Interviewer: The target is the HTH LytTR-type domain-containing protein from Brevibacillus laterosporus.

Target sequence: MKKMAEYMKITGIRADRKYDETDYRLLDLDDILYIGFIYQGKIKILTFHTIYGKYHPIATLEGFRVLLKDHGFRSLDSVNVVNMSKIKSVVESDADIRVYFEDGTYTTVSRAKSALLKNFPKKTIDLG

Starting minibinder sequence: DLKIKALEFLGHLMEGRKEAFKKAGITEEEREEVAKILGYKDYKEFVREYRKWIKRYGLEVFQ

This is the structural model for those sequences.
């Protein structure tokens, strides 16, 4: 039984500030689709991609990889930590391998990590 | 065990709760290891990065 996971909450600050109560949201792990970076010029900003939008936590990508490994999250590329239960599809092309989520966003999969996705239905895009 | 406390610490810290280490049951002796679990080189780096994060988002009232 996963009793501790039911009560685990993480708060982040909304990337697109509304200056209301939604700027600070208590997030369940199941709200998070993946963790990655967004870029504002030269600055890369650690970001939770969630069903409520993008939120910026404190800590590091490596920290979340370690902390969330036992909660169904895995790194699929050096730039992400992915909630594996949230992957809707895997799309492979000549350029890259992508995992897509229910909101249409995606992140990448390194070739070294592609074996973690062998049980997912795979789509191939011929036109590159 | 300490990974669970680190997640609880982050929850308290990011909601702006005072004494987040104490609320998560993290001792002063454990702070360096918690910082490393969070992916920092050491506790001093964590404090510096946390202060930058607070300033970036206008959160000086948190802590």
């Amino acid at each position: 039984m996963k009793k501790m996971a039911e009560y685990m909450k993480i708060t982040g600050i909304r990337a697109d500030r509304k200056y209301d109560e939604t700027d600070y949201r208590l997030l369940d792990l199941d709200d998070i689709l993946y963790i990655g970076f967004i870029y504002q010029g030269k600055i890369k900003i650690l970001t939770f991609h969630t069903i409520y939008g993008k939120y910026h936590p404190i800590a590091t990508l490596e920290g979340f990889r370690v902390l969330l490994k036992d909660h169904g999250f895995r790194s699929l590329d050096s730039v992400n930590v992915v909630n594996m239960s949230k992957i809707k599809s895997v799309v492979e092309s000549d350029a890259d391998i992508r995992v897509y989520f229910e909101d249409g966003t995606y992140t990448t999969v390194s070739r070294a990590k592609s074996a973690l996705l062998k049980n997912f239905p795979k789509k191939t895009i011929d036109l590159g | 065990d300490l990974k669970i406390k680190a997640l609880e610490f982050l929850g308290h810290l990011m909601e702006g709760r005072k004494e987040a280490f104490k609320k998560a049951g993290i001792t002063e002796e454990e702070r360096e290891e918690v910082a490393k679990i969070l992916g920092y080189k050491d506790y001093k780096e964590f404090v510096r990065e946390y202060r930058k994060w607070i300033k970036r988002y206008g959160l000086e009232v948190f802590q």

All structures and binding outcomes here are computed, not measured.

How does L59->K affect the binder's recognition of the target?

Designer: Predicted recognition suffers badly. Binder loop residue L59 rests against target I13 and Y24, and with lysine no reliable complex emerges. A charge probably suits this nonpolar patch poorly.

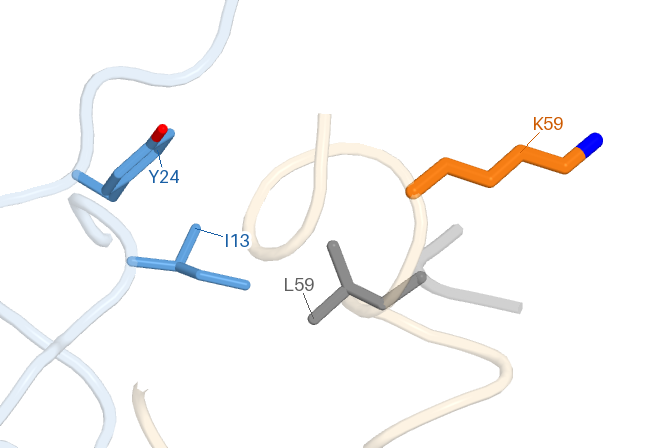
L59->K beside target I13 and Y24, with the old side chain gray, the new one orange and target residues blue. Throughout, dashed lines are the polar contacts of just the one model drawn; only those that persist from model to model count as bonds in the text.

Interviewer: What happens to binding with W53->R?

Designer: Predicted binding decreases sharply. From binder helix 4, W53 covers target I13, P57 and I58 and hydrogen-bonds to the P57 backbone. Arginine leaves the binder's placement uncertain, presumably because it cannot replace that broad hydrophobic ring.

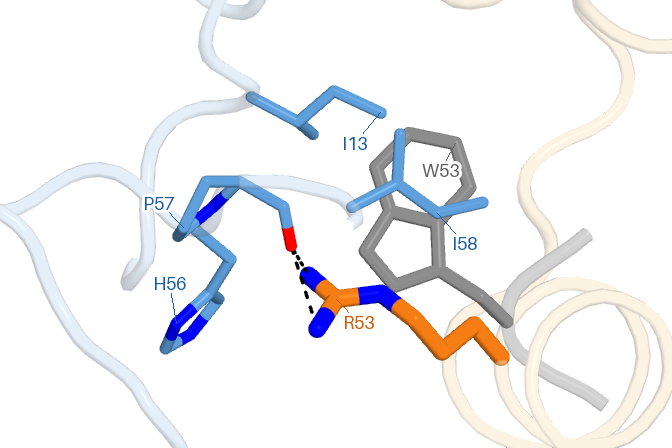
W53->R beside target I13, H56, P57 and I58.

Interviewer: Is L10->P likely to hurt the interaction?

Designer: Yes, severe harm is predicted. L10 in binder helix 1 touches target A59 and F64, while the variant has no convincing fit. Proline may both distort the helix and remove hydrophobic contact.

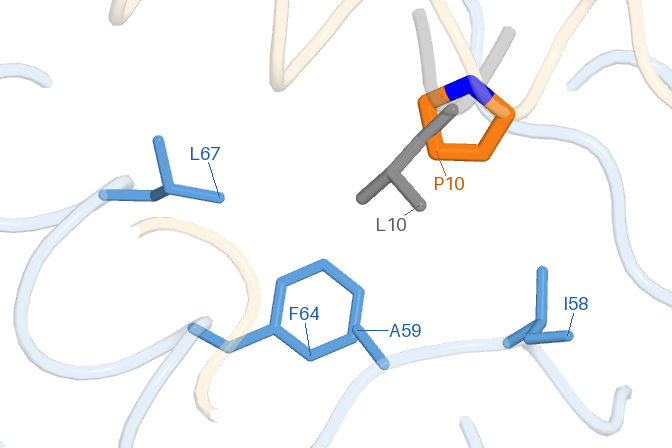
L10->P beside target I58, A59, F64 and L67.

Interviewer: Is L7->F/E15->A affinity-enhancing, affinity-reducing or neutral?

Designer: Strongly affinity-reducing, as modelled. L7 in binder helix 1 nestles against target M8, L67 and L68, and binder loop residue E15 meets target T11. The variant docks unreliably. Phenylalanine may be too bulky, but either mutation could be responsible.

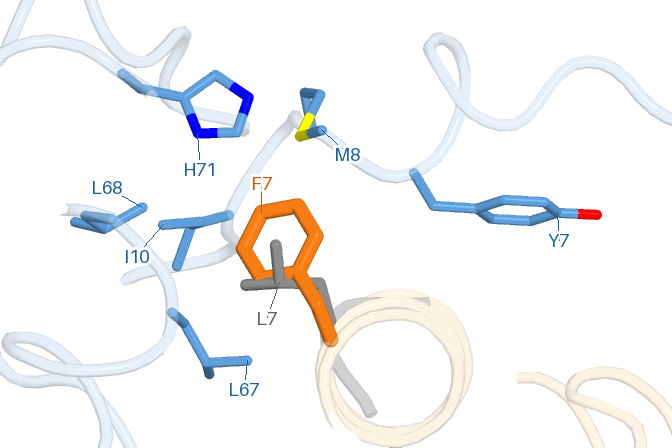
L7->F beside target M8, L67, L68 and H71.

Interviewer: Should we expect K3->I/L7->Y to improve the binder?

Designer: No, expect a steep decline. In binder helix 1, K3 lies against target V66 and L67, next to the patch that binder L7 covers. No dependable complex emerges. An aromatic ring at position 7 may again crowd the site, though this trial cannot separate the mutations.

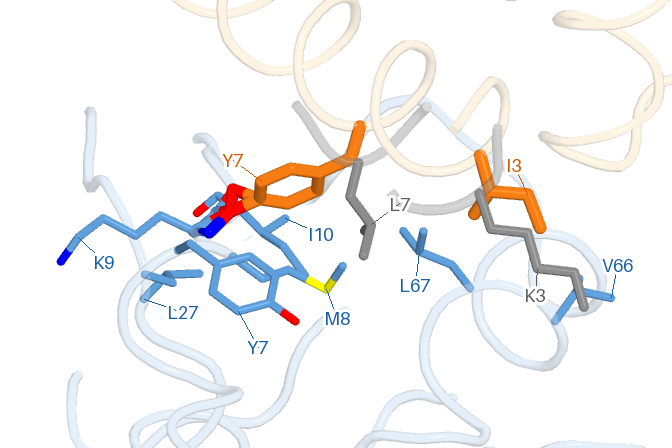
K3->I/L7->Y beside target M8, V66 and L67.

Interviewer: What does L38->M/I54->L do to recognition?

Designer: Predicted recognition improves, and both mutations enter the baseline. Position 38 in binder helix 3 keeps its backbone hydrogen bond to target T60, while position 54 in helix 4 has no lasting target contact before or after. Binder L59 loses contact with target Y24. None of this explains the gain, and neither mutation can take sole credit.

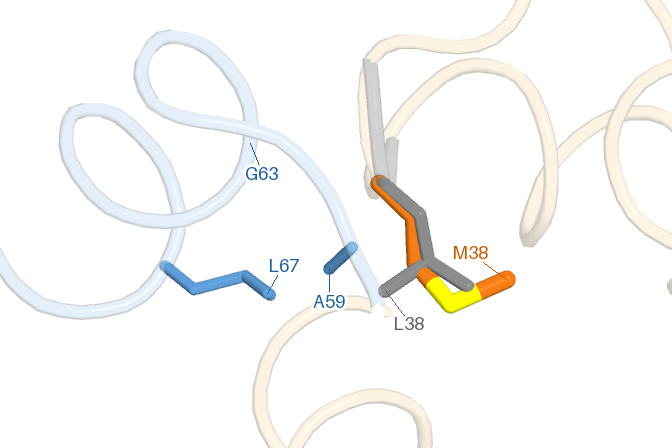
L38->M beside target A59, G63 and L67.

Interviewer: With M14->L, what happens to binding?

Designer: Predicted binding increases greatly, so L14 joins the baseline. In this binder loop, methionine touches target I10, T11, P57 and I58, whereas leucine meets T11 and Y24. Binder L10 trades target A59 for I58 and gains backbone hydrogen bonding to target T11. The shorter, branched side chain may let the neighbouring backbone settle closer.

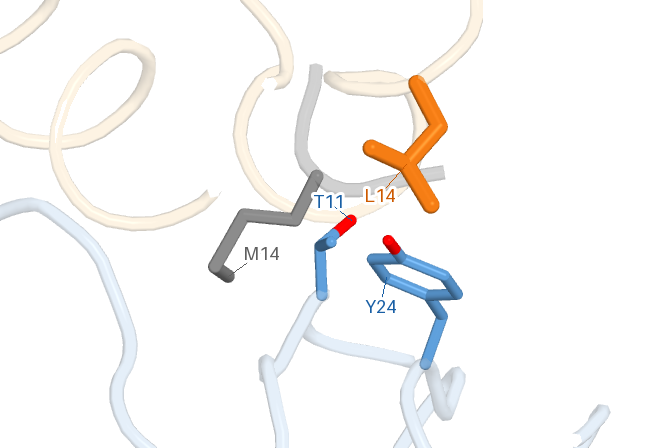
M14->L beside target T11 and Y24, with the old binder overlaid on the new pose.

Interviewer: Would I4->E hurt the interaction?

Designer: No, the predicted interaction stays about the same, and the baseline keeps I4. This residue in binder helix 1 has no persistent target contact, and glutamate only grazes target M8, suggesting a tolerant edge position. Binder K3 loses target V66 at no evident cost.

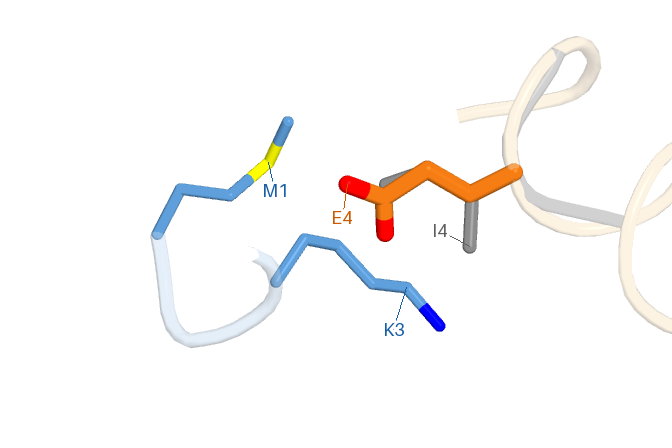
I4->E beside target M1 and K3.

Interviewer: How would you classify R31->Y for affinity?

Designer: Strongly affinity-reducing, by prediction. Neither residue at this site in binder helix 3 steadily touches the target, but binder K3 loses target V66 and binder L7 loses target L68. The effect may be indirect, as the contacts do not clearly explain its size.

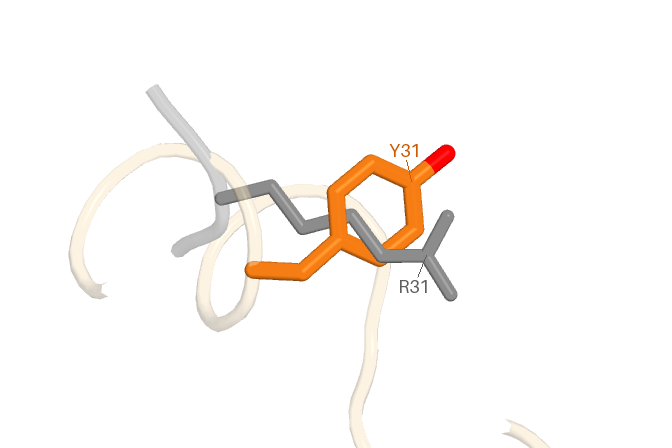
R31->Y, with no target residue near enough to draw.

Interviewer: Should L10->S improve the binder?

Designer: No, expect a large decline. Serine preserves the backbone hydrogen bonds to target T11 but gives up leucine's contacts with target I58 and F64, and neighbouring contacts rearrange. Those bonds apparently cannot compensate for a small polar side chain facing a hydrophobic patch.

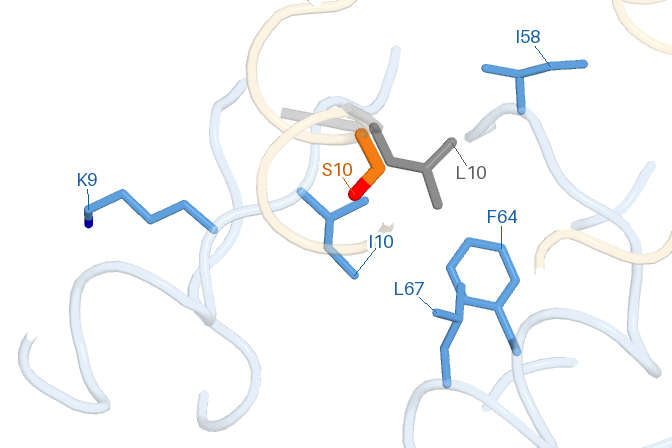
L10->S beside target I58, F64 and L67.

Interviewer: How does Y40->K affect recognition?

Designer: Modelled recognition suffers greatly. Binder loop residue Y40 leans on target A59 and T60 and hydrogen-bonds to the A59 backbone. With lysine the docking is uncertain, plausibly because a flexible, charged chain cannot reproduce the ring's shape and bonding.

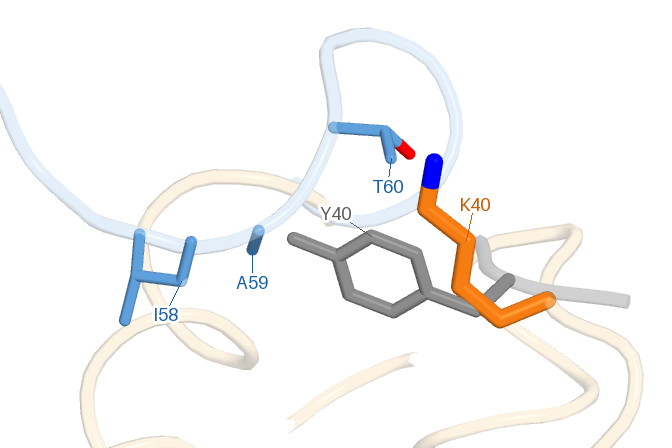
Y40->K overlaid on the earlier pose, beside target I58, A59 and T60.

Interviewer: What happens to binding if we introduce Y57->I?

Designer: Predicted binding holds roughly steady, and the baseline keeps Y57. In binder helix 4, isoleucine retains target I13 but loses H56. Binder L59 also loses its contacts, while binder W53 gains target T11 and G12, and binder R56 gains target I13. These changes may offset one another.

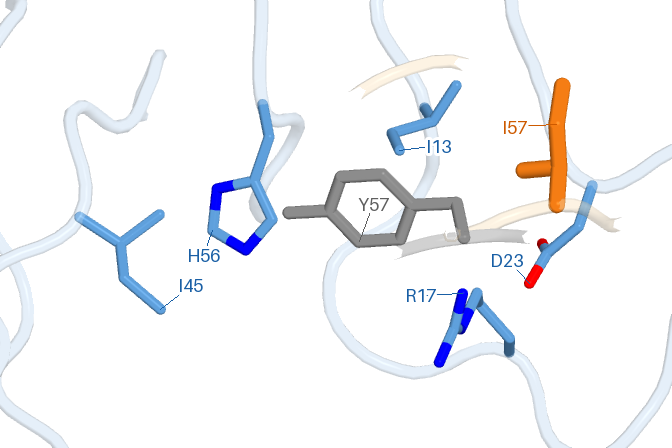
Y57->I beside target I13, R17 and H56.

Interviewer: Is L13->V likely to harm the interaction?

Designer: No, it is predicted to help, and V13 enters the baseline. Either residue in this binder loop touches target T11 and I58. With valine, binder L10 regains target A59 and the backbone of binder G11 hydrogen-bonds to target T11, although binder K3 loses target V66 and binder L59 loses target I13. A smaller side chain may allow a snugger local fit.

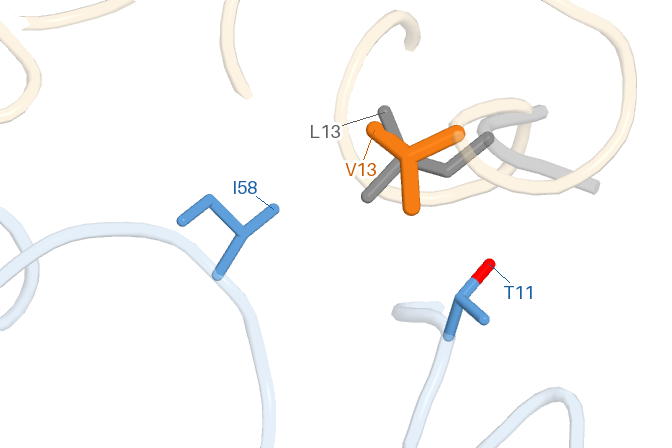
L13->V beside target T11 and I58.

Interviewer: Does G11->W enhance affinity, reduce it or leave it alone?

Designer: It greatly reduces predicted affinity. G11 in binder helix 1 bonds to target T11 through its backbone, and tryptophan yields no trustworthy complex. Such a close approach probably leaves no room for a large ring.

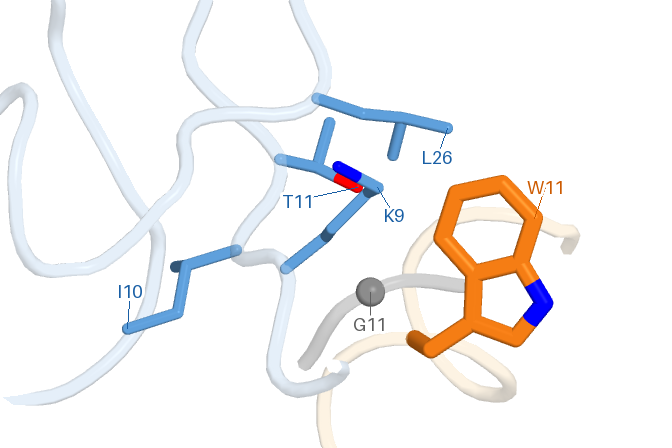
G11->W overlaid on the earlier pose, beside target K9, I10, T11 and L26.

Interviewer: Can we expect an improvement from M38->N?

Designer: No, expect a major decline. Binder M38 hydrogen-bonds to target T60 through its backbone, which asparagine could also do, yet the variant finds no clear placement. Since leucine and methionine are both accommodated, a nonpolar side chain may help position this part of helix 3.

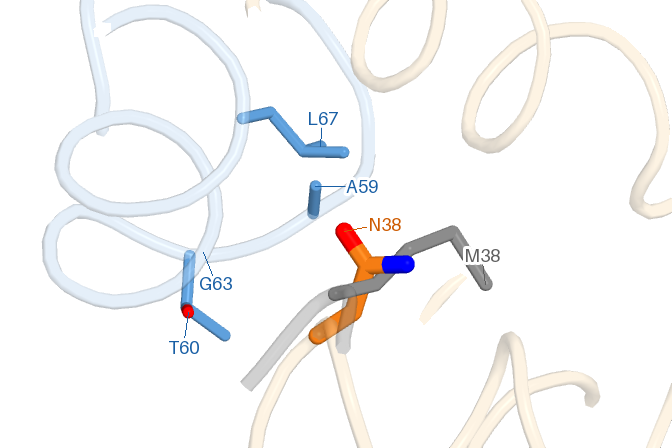
M38->N overlaid on the earlier pose, beside target A59, T60, G63 and L67.

Interviewer: What is the effect of K3->E/L10->G on recognition?

Designer: Predicted recognition suffers heavily, and the binder shifts. Binder position 3 swaps contact with target L67 for a negative charge near target D70, probably a repulsion. Binder G10 keeps the backbone bonds to target T11 but loses target I58, A59 and F64. Both helix 1 mutations could contribute.

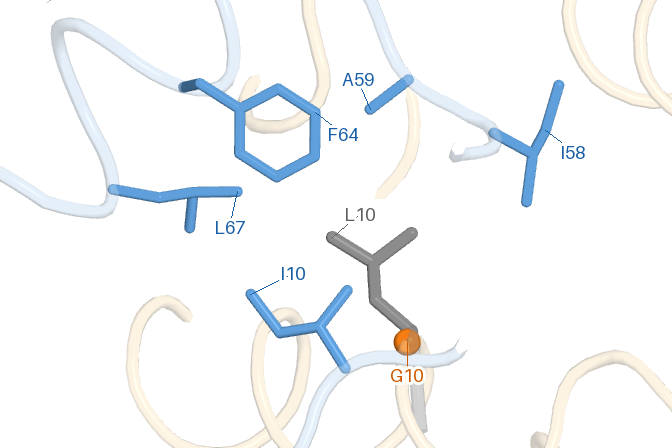
L10->G beside target I58, A59 and F64.

Interviewer: How does binding respond to E49->A?

Designer: Predicted binding stays about level, so the baseline keeps E49. Both side chains merely brush target I58 from binder helix 4, suggesting that the charge contributes little there.

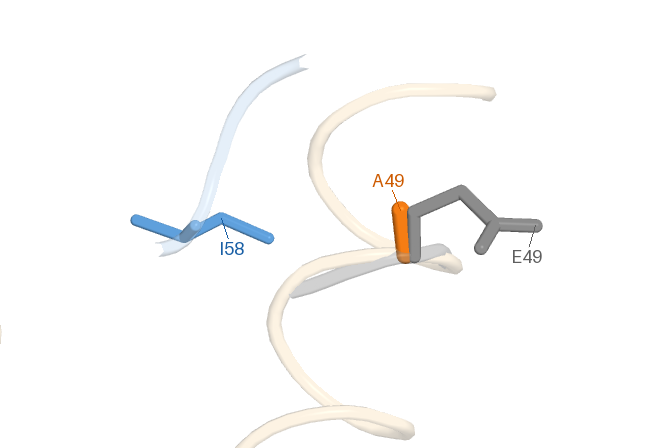
E49->A beside target I58.

Interviewer: Would K3->G weaken the interaction?

Designer: Yes, a large loss is expected. Binder K3 rests on target L67, probably through its hydrocarbon stem, and glycine leaves the complex ill-defined. It removes that stem and may also loosen helix 1.

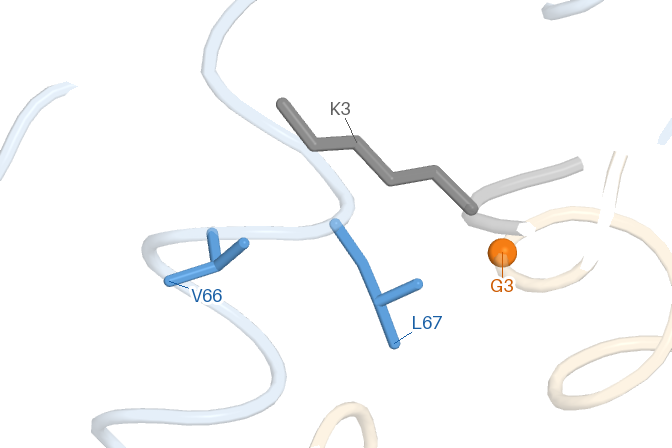
K3->G beside target V66 and L67.

Interviewer: Where does W53->A fall for affinity?

Designer: It is strongly affinity-reducing in the prediction, with no credible docking. Alanine seems too small to span target I13, P57 and I58, and lacks a side-chain donor for the P57 backbone. Together with W53->R, this suggests that the ring itself matters.

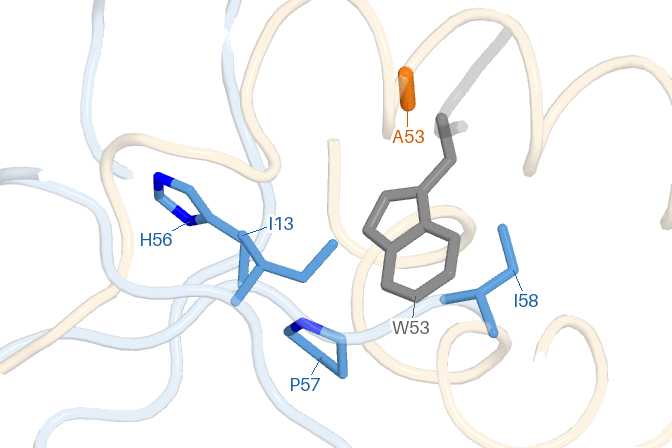
W53->A overlaid on the earlier pose, beside target I13, H56, P57 and I58.

Interviewer: Which design is best overall?

Designer: The one carrying L13->V/M14->L/L38->M/I54->L, which is predicted to bind far better than the start, with a confidently modelled interface.

Final sequence: DLKIKALEFLGHVLEGRKEAFKKAGITEEEREEVAKIMGYKDYKEFVREYRKWLKRYGLEVFQ

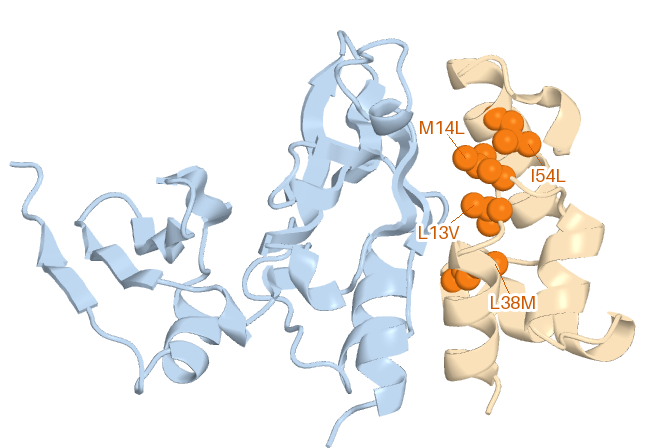
The final complex, with the target pale blue, the binder pale orange and side chains changed from the start as orange spheres.

Interviewer: What does this target want from a binder?

Designer: The predictions favor hydrophobic contact around close backbone hydrogen bonds. Binder L7 and L10 supply aliphatic bulk against target M8, I58, F64, L67 and L68, with binder K3 and I37 also covering L67. Near target T11, they favor compact binder residues: glycine at 11, valine at 13 and leucine at 14.

Around target A59 and T60, they favor binder Y40 and a nonpolar residue at 38. Binder W53 supplies a broad ring across target I13, P57 and I58, and binder L59 a nonpolar partner for target Y24.

On the binder, they disfavor positive charge at 40, 53 or 59, small residues at 3, 10 or 53, proline at 10, bulk at 11, tyrosine at 31, asparagine at 38 and possibly aromatics at 7.